This site poses a mixed chemical problem: a binder must cover hydrophobic side chains from a helix and neighbouring strands while accommodating the acidic residues and the lysine around them. The target is a DUF2922 domain-containing protein from Bacillota, possibly just one domain of it, and the binder is a nanobody. Every structure and every verdict on binding here comes from prediction, not measurement.

Target sequence: MNMPEIKATMVFERADGKKSTVSVSDADPAVTAAELNSAMDLILAKNVFAPDNNEFVKKISGKLISTTTQDFEMSV

Starting nanobody: QVQLVETGGGLVQTGGSLRLSCKASGRTSDIAATGWFRQAPGKERDFVAKIRFISGRRTYADSVKGRFTISRDNASNMVYLLMNNLKPEDTAVYYCAADLLILRGASAQEGYNYWGQGTQVTVSS

Structure prediction before any mutation:
């Protein structure tokens, strides 16, 4: 049985009004909404993803996306 | 801009106990979790334990479950690793590490933003 792949996806609004998505692969499935919200607040406060003064200005959404793959063996 | 210092390492006999401390300084309000790792000579650095500050969730490597306890003192910015029933295979340099975003799994070293310089624990027979 394959373990689910978990991705944390965070969407921010930029100073130019456009949206940017920050994704983290292999996210911890135990991350809570409060923890994800705190991570997004830190990203806003540090602006670590804002090149050339096109900074993130507010949070839009955050989610954990779980993907499960089932492989079938097919007859030759 | 976070500094971590480990203390409490030393020499202890098999079956003994030791408590490691991790003191954070600098912008400590940014820290969301603290983990402990260890590295024996010639081995890769391995996960030991993690405590997540908001949820209080604690995670342990299988090899230390039931023997080690991670805890946090909110007032002092201290995280502790109480190690009971120590064995020679616990001999290693122990590192504390700070995770600011808390999004990667506990054992994923690349998810930790700051690392201490380590403290030696030696368990003799």
């Amino acid at each position: 049985m394959n373990m689910p792949e978990i991705k944390a996806t965070m969407v921010f609004e930029r100073a130019d009004g456009k949206k940017s998505t920050v994704s983290v692969s292999d996210a911890d499935p135990a991350v809570t909404a409060a923890e994800l919200n705190s991570a997004m607040d830190l990203i806003l406060a540090k602006n670590v993803f804002a090149p050339d003064n096109n900074e993130f200005v507010k949070k839009i959404s955050g989610k954990l996306i779980s993907t499960t793959t089932q492989d079938f063996e097919m007859s030759v | 801009q976070v500094q971590l210092v480990e203390t409490g390492g030393g020499l202890v006999q098999t079956g003994g106990s030791l408590r490691l401390s991790c003191k954070a300084s600098g912008r400590t309000s940014d820290i969301a979790a603290t983990g402990w790792f260890r590295q024996a000579p010639g081995k890769e650095r391995d996960f030991v334990a993690k405590i997540r500050f908001i949820s209080g969730r604690r995670t342990y490597a299988d090899s230390v479950k039931g023997r080690f306890t991670i805890s946090r003192d909110n007032a002092s910015n201290m995280v502790y690793l109480l190690m009971n029933n120590l064995k020679p295979e616990d001999t290693a340099v122990y590192y504390c590490a700070a995770d600011l975003l808390i999004l990667r799994g506990a054992s994923a070293q690349e998810g930790y933003n700051y690392w201490g310089q380590g403290t030696q624990v030696t368990v003799s027979s």

Numbering runs sequentially along each chain rather than following an antibody scheme. All substitutions are in the binder, and each trial is made on and compared with the baseline, the best design so far.

## Trial 1: Arg104Pro

Arg104, in CDR3, lies against target Val24 and Asp26 and hydrogen-bonds to the backbone of target Ser25 and Asp26. With proline, the score is essentially unchanged, and the baseline stays. The binder adopts a different pose, with Pro104 against target Ser20, Thr21 and Val22, so the tie says little about proline at the original site.

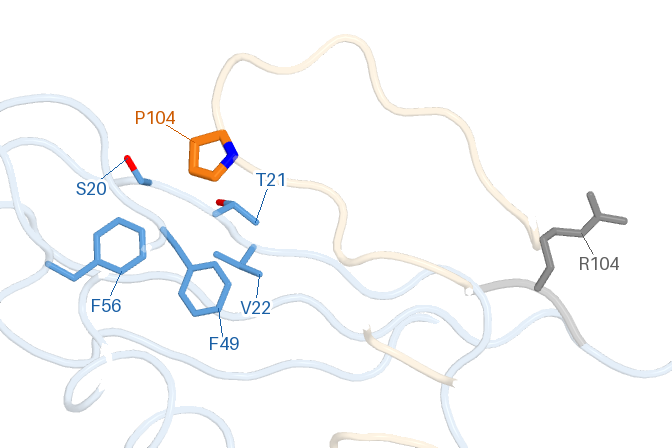
Arg104Pro near target Ser20, Thr21 and Val22, with the old binder laid onto the new pose (old side chain gray, new orange, target residues blue). In every panel, a dashed line is a polar contact in that particular model; only those that persist from model to model count as bonds in the text.

## Trial 2: Gly105Arg

Gly105 only grazes target Asp26 and Asp28. The modelled interaction gets stronger with arginine, which joins the baseline. Arg105 rests against target Asp26 and forms a salt bridge with it, while binder Arg104 gives up its contacts there. The new charge pair probably outweighs that loss.

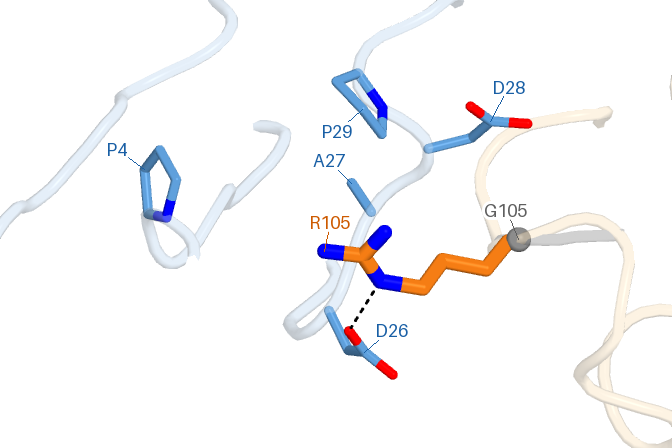
Gly105Arg beside target Asp26, Ala27 and Asp28.

## Trial 3: Asp30Ala

Asp30, in CDR1, touches target Leu42 and forms a salt bridge with target Lys46. The alanine variant is inferior by the score and is dropped. It cannot be placed reliably on the target, plausibly because a methyl group cannot replace the charge pair.

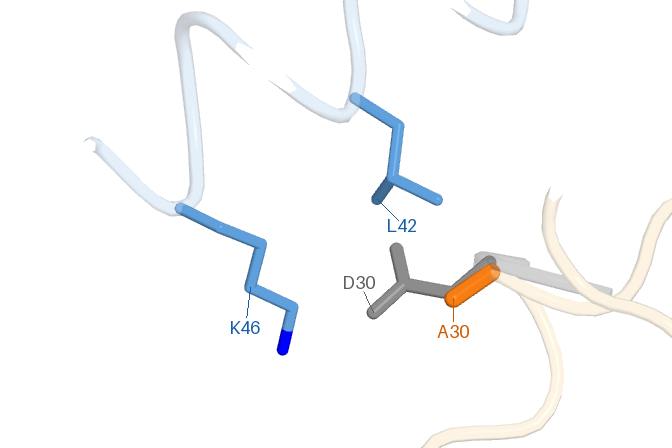
Asp30Ala with target Leu42 and Lys46.

## Trial 4: Leu101Trp + Arg105Lys + Ala106Pro

Leu101 sits against Ala39, Leu42 and Ile43 of the target helix, Arg105 pairs with target Asp26, and Ala106 brushes target Asp28. The modelled interaction gets weaker, so the baseline holds. The pose is uncertain. Tryptophan may be too bulky or proline may distort the loop, but the three effects cannot be separated.

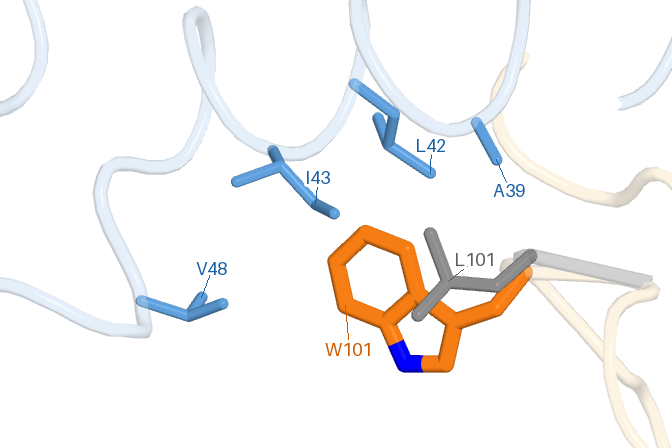
Leu101Trp with target Ala39, Leu42 and Ile43.

## Trial 5: Ile54Leu + Leu103Phe + Arg104Lys

Ile54, in CDR2, contacts target Glu35, and Arg104 contacts target Val24. Leu103 nestles among target Met10, Val24 and Ala39, with a backbone hydrogen bond to target Asp28. By the score this variant is far inferior, and it is discarded. No dependable pose emerges. A rigid ring might crowd the space around Leu103, though either accompanying substitution could contribute.

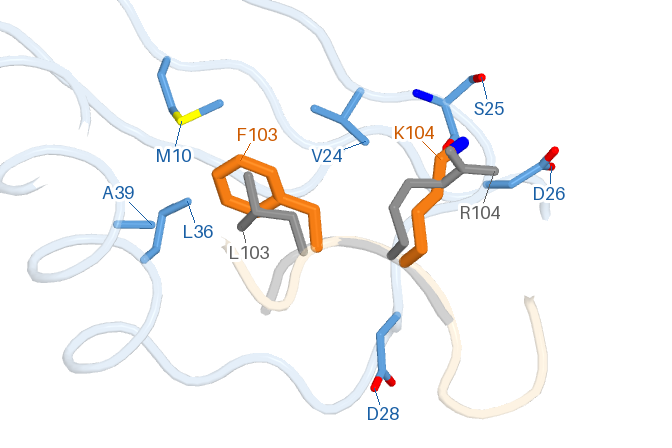
Leu103Phe + Arg104Lys near target Met10, Val24, Asp26 and Ala39.

## Trial 6: Leu100Val

Leu100 leans on target Leu42. Shortening it to valine weakens the modelled interaction, and leucine stays. Val100 still reaches target Leu42, but binder Asp30 no longer does, suggesting that this edge of the interface fits less snugly.

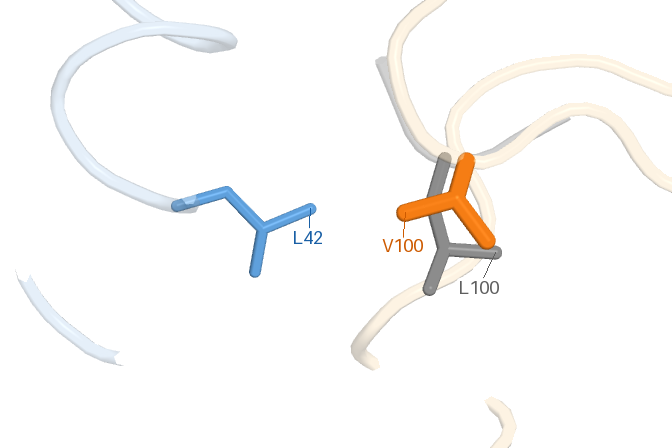
Leu100Val beside target Leu42.

## Trial 7: Arg27Lys + Leu103Gln

Arg27, in CDR1, lies near the like charge of target Lys46, while Leu103 contacts target Met10, Val24 and Ala39. The modelled interaction gets much weaker, and neither substitution is kept. The binder's placement is unreliable. Since lysine preserves the charge at 27, the likelier culprit is glutamine's polar amide in hydrophobic surroundings.

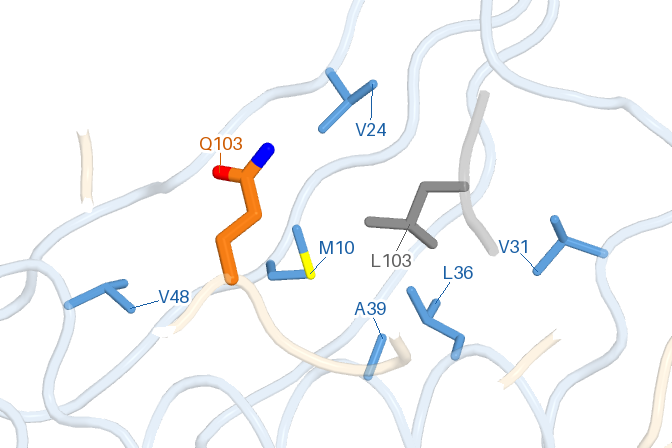
Leu103Gln among target Met10, Val24, Val31 and Ala39, with the variant laid onto the earlier design's pose.

## Trial 8: Asp30Glu + Arg57Thr + Arg104Ile

Binder Asp30 touches target Leu42 and pairs with target Lys46, Arg57 in CDR2 contacts target Ala30, and Arg104 meets target Val24. The combination proves far inferior by the score and is set aside. Without a trustworthy pose the cause stays open, although removing two positive charges near an acidic surface could be costly.

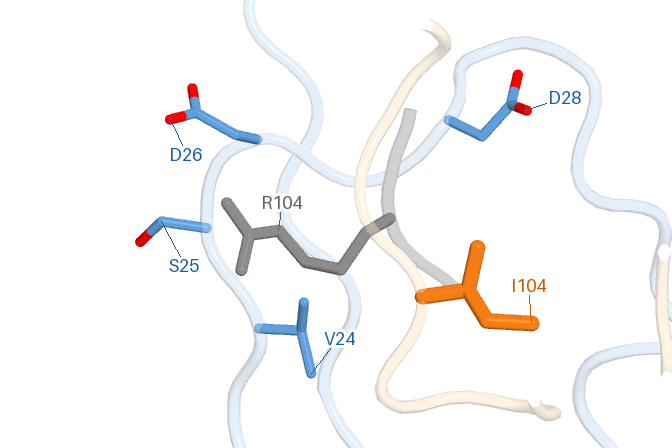
Arg104Ile near target Val24, Ser25, Asp26 and Asp28.

## Trial 9: Leu100Asn + Leu101Tyr

Both leucines touch target Leu42, and Leu101 also reaches target Ala39 and Ile43. The modelled interaction gets weaker, leaving the baseline in place. The new residues retain those partners, and binder Arg52 even gains a hydrogen bond to the backbone of target Ala30. Contacts alone do not explain the decline; polar groups may be poorly suited to this greasy helix face.

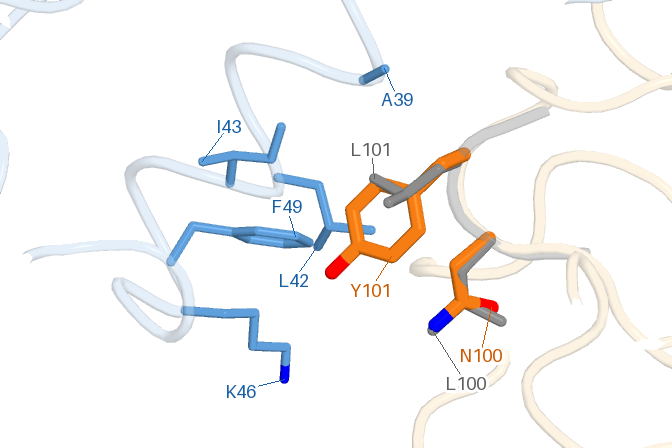
Leu100Asn + Leu101Tyr near target Ala39, Leu42 and Ile43.

## Trial 10: Leu101Phe + Arg104Asn

Leu101 covers target Ala39, Leu42 and Ile43, and Arg104 rests on target Val24. This pair is superior by the score and is carried forward. Phe101 contacts target Leu42 and Ile43, while Asn104 only skims target Val24 and Asp28. A broad, nonpolar ring may cover the helix well, but this trial alone cannot assign the credit.

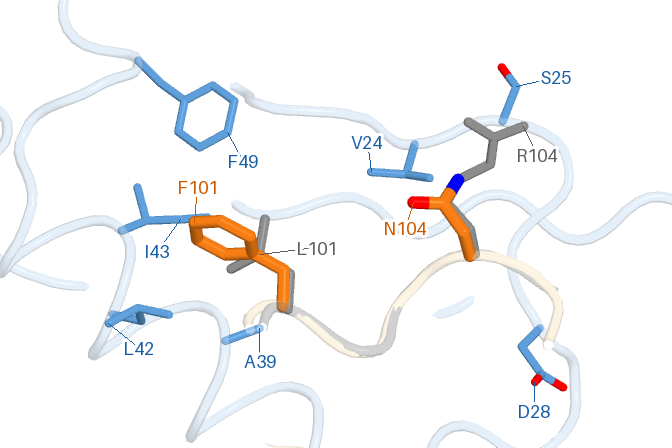
Leu101Phe + Arg104Asn with target Val24, Asp28, Leu42 and Ile43.

## Trial 11: Ser55Asn + Asn104Arg

Ser55, in CDR2, hydrogen-bonds to target Glu35, and Asn104 sits loosely by target Val24 and Asp28. The modelled interaction gets weaker, and the baseline stands. Asn55 bonds to both Thr32 and Glu35 of the target, Arg104 meets target Val24, and binder Arg57 gains salt bridges to target Asp28 and Glu35. However, binder Leu100, Leu103 and Arg105 lose packing against target Leu42, Val31 and Asp26, respectively. The polar gains may come at the expense of CDR3's fit.

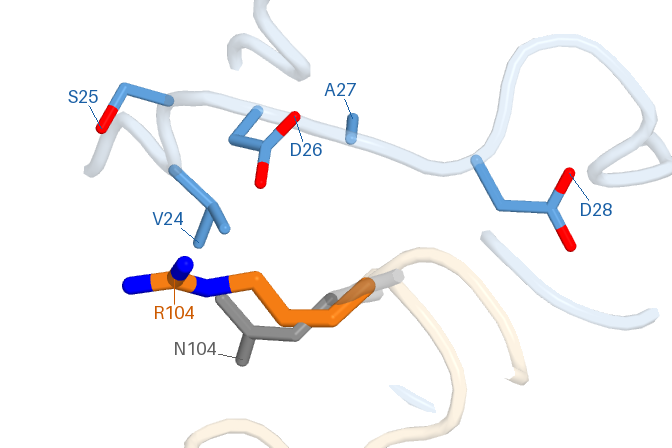
Asn104Arg near target Val24, Ser25 and Asp26.

## Trial 12: Phe101Leu

Phe101 lies against target Leu42 and Ile43. Restoring leucine makes the modelled interaction much weaker, so phenylalanine remains. The variant has no reliable pose. With Asn104 contributing so little contact, the binder appears to depend on the ring, which points to Phe101 as the useful substitution in trial 10.

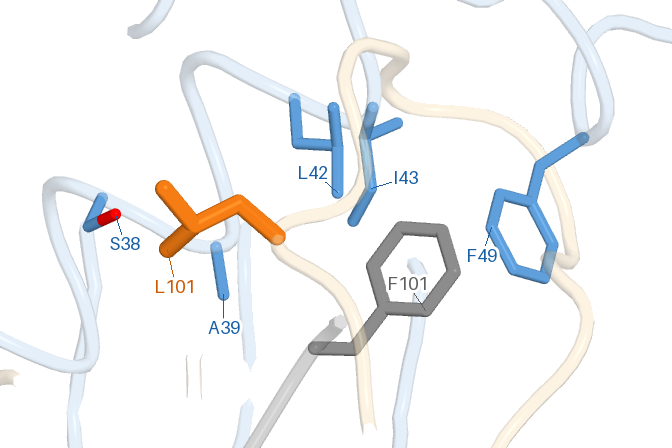
Phe101Leu near target Ala39, Leu42 and Ile43, with the variant laid onto the earlier design's pose.

## Trial 13: Ser55Asn + Ile102Gly + Asn104Arg

Ser55 and Ile102 both contact target Glu35, while Asn104 has only glancing contact with target Val24 and Asp28. The variant is superior by the score and becomes the baseline. Asn55 bonds to target Thr32 and Glu35, and Arg104 meets target Val24 and the backbone of target Ser25. Binder Arg57 pairs with target Asp28 and Ile54 reaches target Ser38, although Asp30 and Leu100 slip from target Leu42 and Arg52 loses a salt bridge to target Glu35.

Only Gly102 distinguishes this design from trial 11, so it makes the difference despite having no steady contact itself. It may free the loop, or make room for Asn55 beside target Glu35.

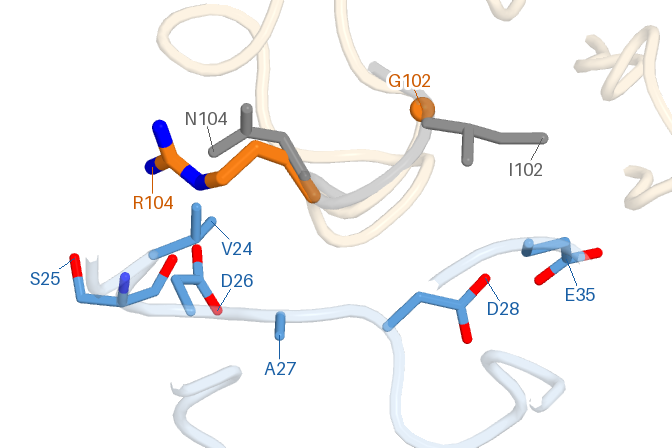
Ile102Gly + Asn104Arg with target Val24, Ser25 and Glu35.

## Trial 14: Leu100Phe + Glu110Ser

Leu100 now only brushes target Leu42, and Glu110 lies near the like charge of target Asp26. The score stays about level, and neither substitution is adopted. Phe100 remains marginal and Ser110 has no steady contact, suggesting that both positions are peripheral in this baseline.

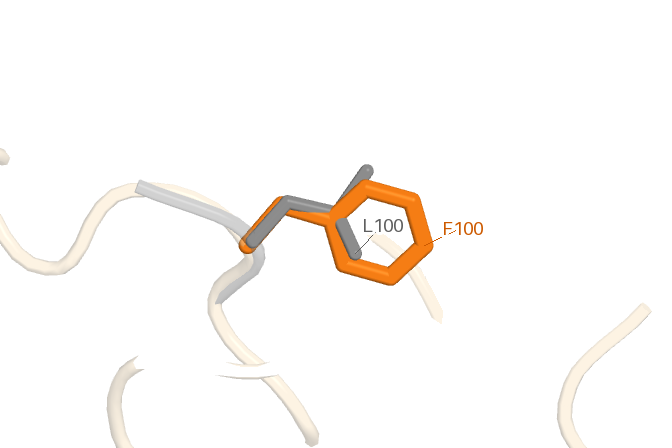
Leu100Phe, with no target residue close enough to draw.

## Trial 15: Asn113Asp

Asn113, in CDR3, has no consistent target partner. With aspartate the modelled interaction is much the same, and the baseline is retained. Asp113 also lacks a partner, so its charge probably has little to act on.

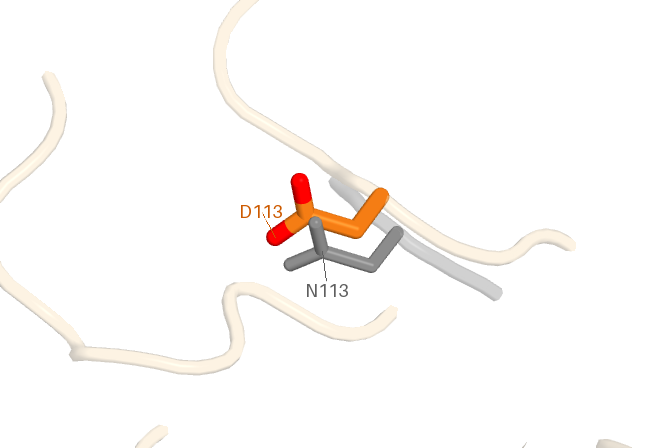
Asn113Asp, with no target residue near enough to show.

## Trial 16: Arg27Gly + Phe101Leu

Arg27 sits near the positive charge of target Lys46, and Phe101 contacts target Leu42 and Ile43. The modelled interaction gets stronger, and both substitutions are kept. Gly27 makes no steady contact, and Leu101 settles against target Ala39 and Ile43. Removing the repulsion may help, though neither change is isolated. Unlike in trial 12, leucine is accommodated, perhaps because Asn55 and Arg104 now help hold the binder.

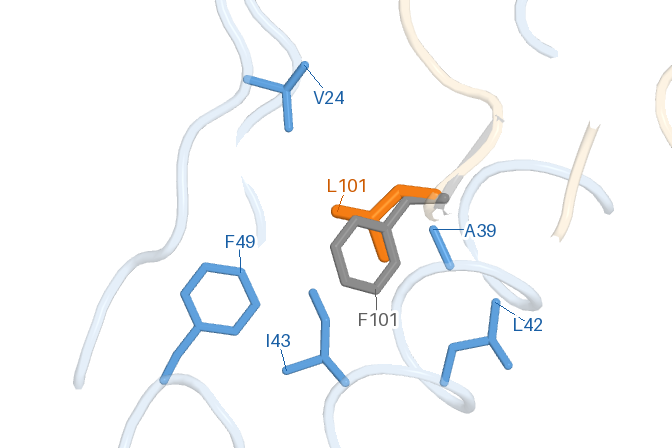
Phe101Leu with target Ala39, Leu42 and Ile43.

## What this target wants

The best design is that of trial 16, far superior to the start by the score and with a confidently predicted interface. Its net changes are Arg27Gly + Ser55Asn + Ile102Gly + Gly105Arg.

Final nanobody: QVQLVETGGGLVQTGGSLRLSCKASGGTSDIAATGWFRQAPGKERDFVAKIRFINGRRTYADSVKGRFTISRDNASNMVYLLMNNLKPEDTAVYYCAADLLGLRRASAQEGYNYWGQGTQVTVSS

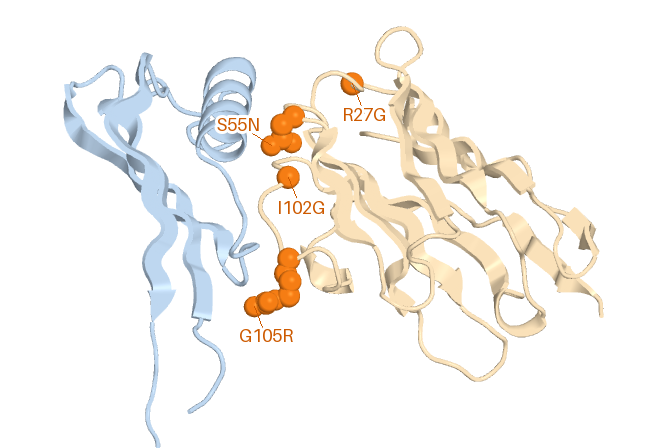
The whole final complex, with the target pale blue, the binder pale orange and side chains that differ from the start as orange spheres.

The predictions favor a hydrophobic centre in CDR3. Leu103 lies among target Met10, Val24, Val31, Leu36 and Ala39, and position 101 covers the target helix with leucine or phenylalanine, depending on the rest of the binder. Glycine at 102 appears to help this loop fit.

Around that centre, they favor complementary polar groups: binder Arg105 for target Asp26, Arg52 and Arg57 for target Asp28, Asn55 for target Thr32 and Glu35, and Asp30 for target Lys46. Binder Arg104 adds hydrogen bonds to the backbone of target Ser25 and Asp26.

They disfavor removing the acid at binder position 30 and, while it packs against the helix, shortening Leu100. More tentatively, since the evidence comes from combined substitutions, they argue against polar or bulkier residues at 103, tryptophan or tyrosine at 101, and a positive charge at 27 near target Lys46.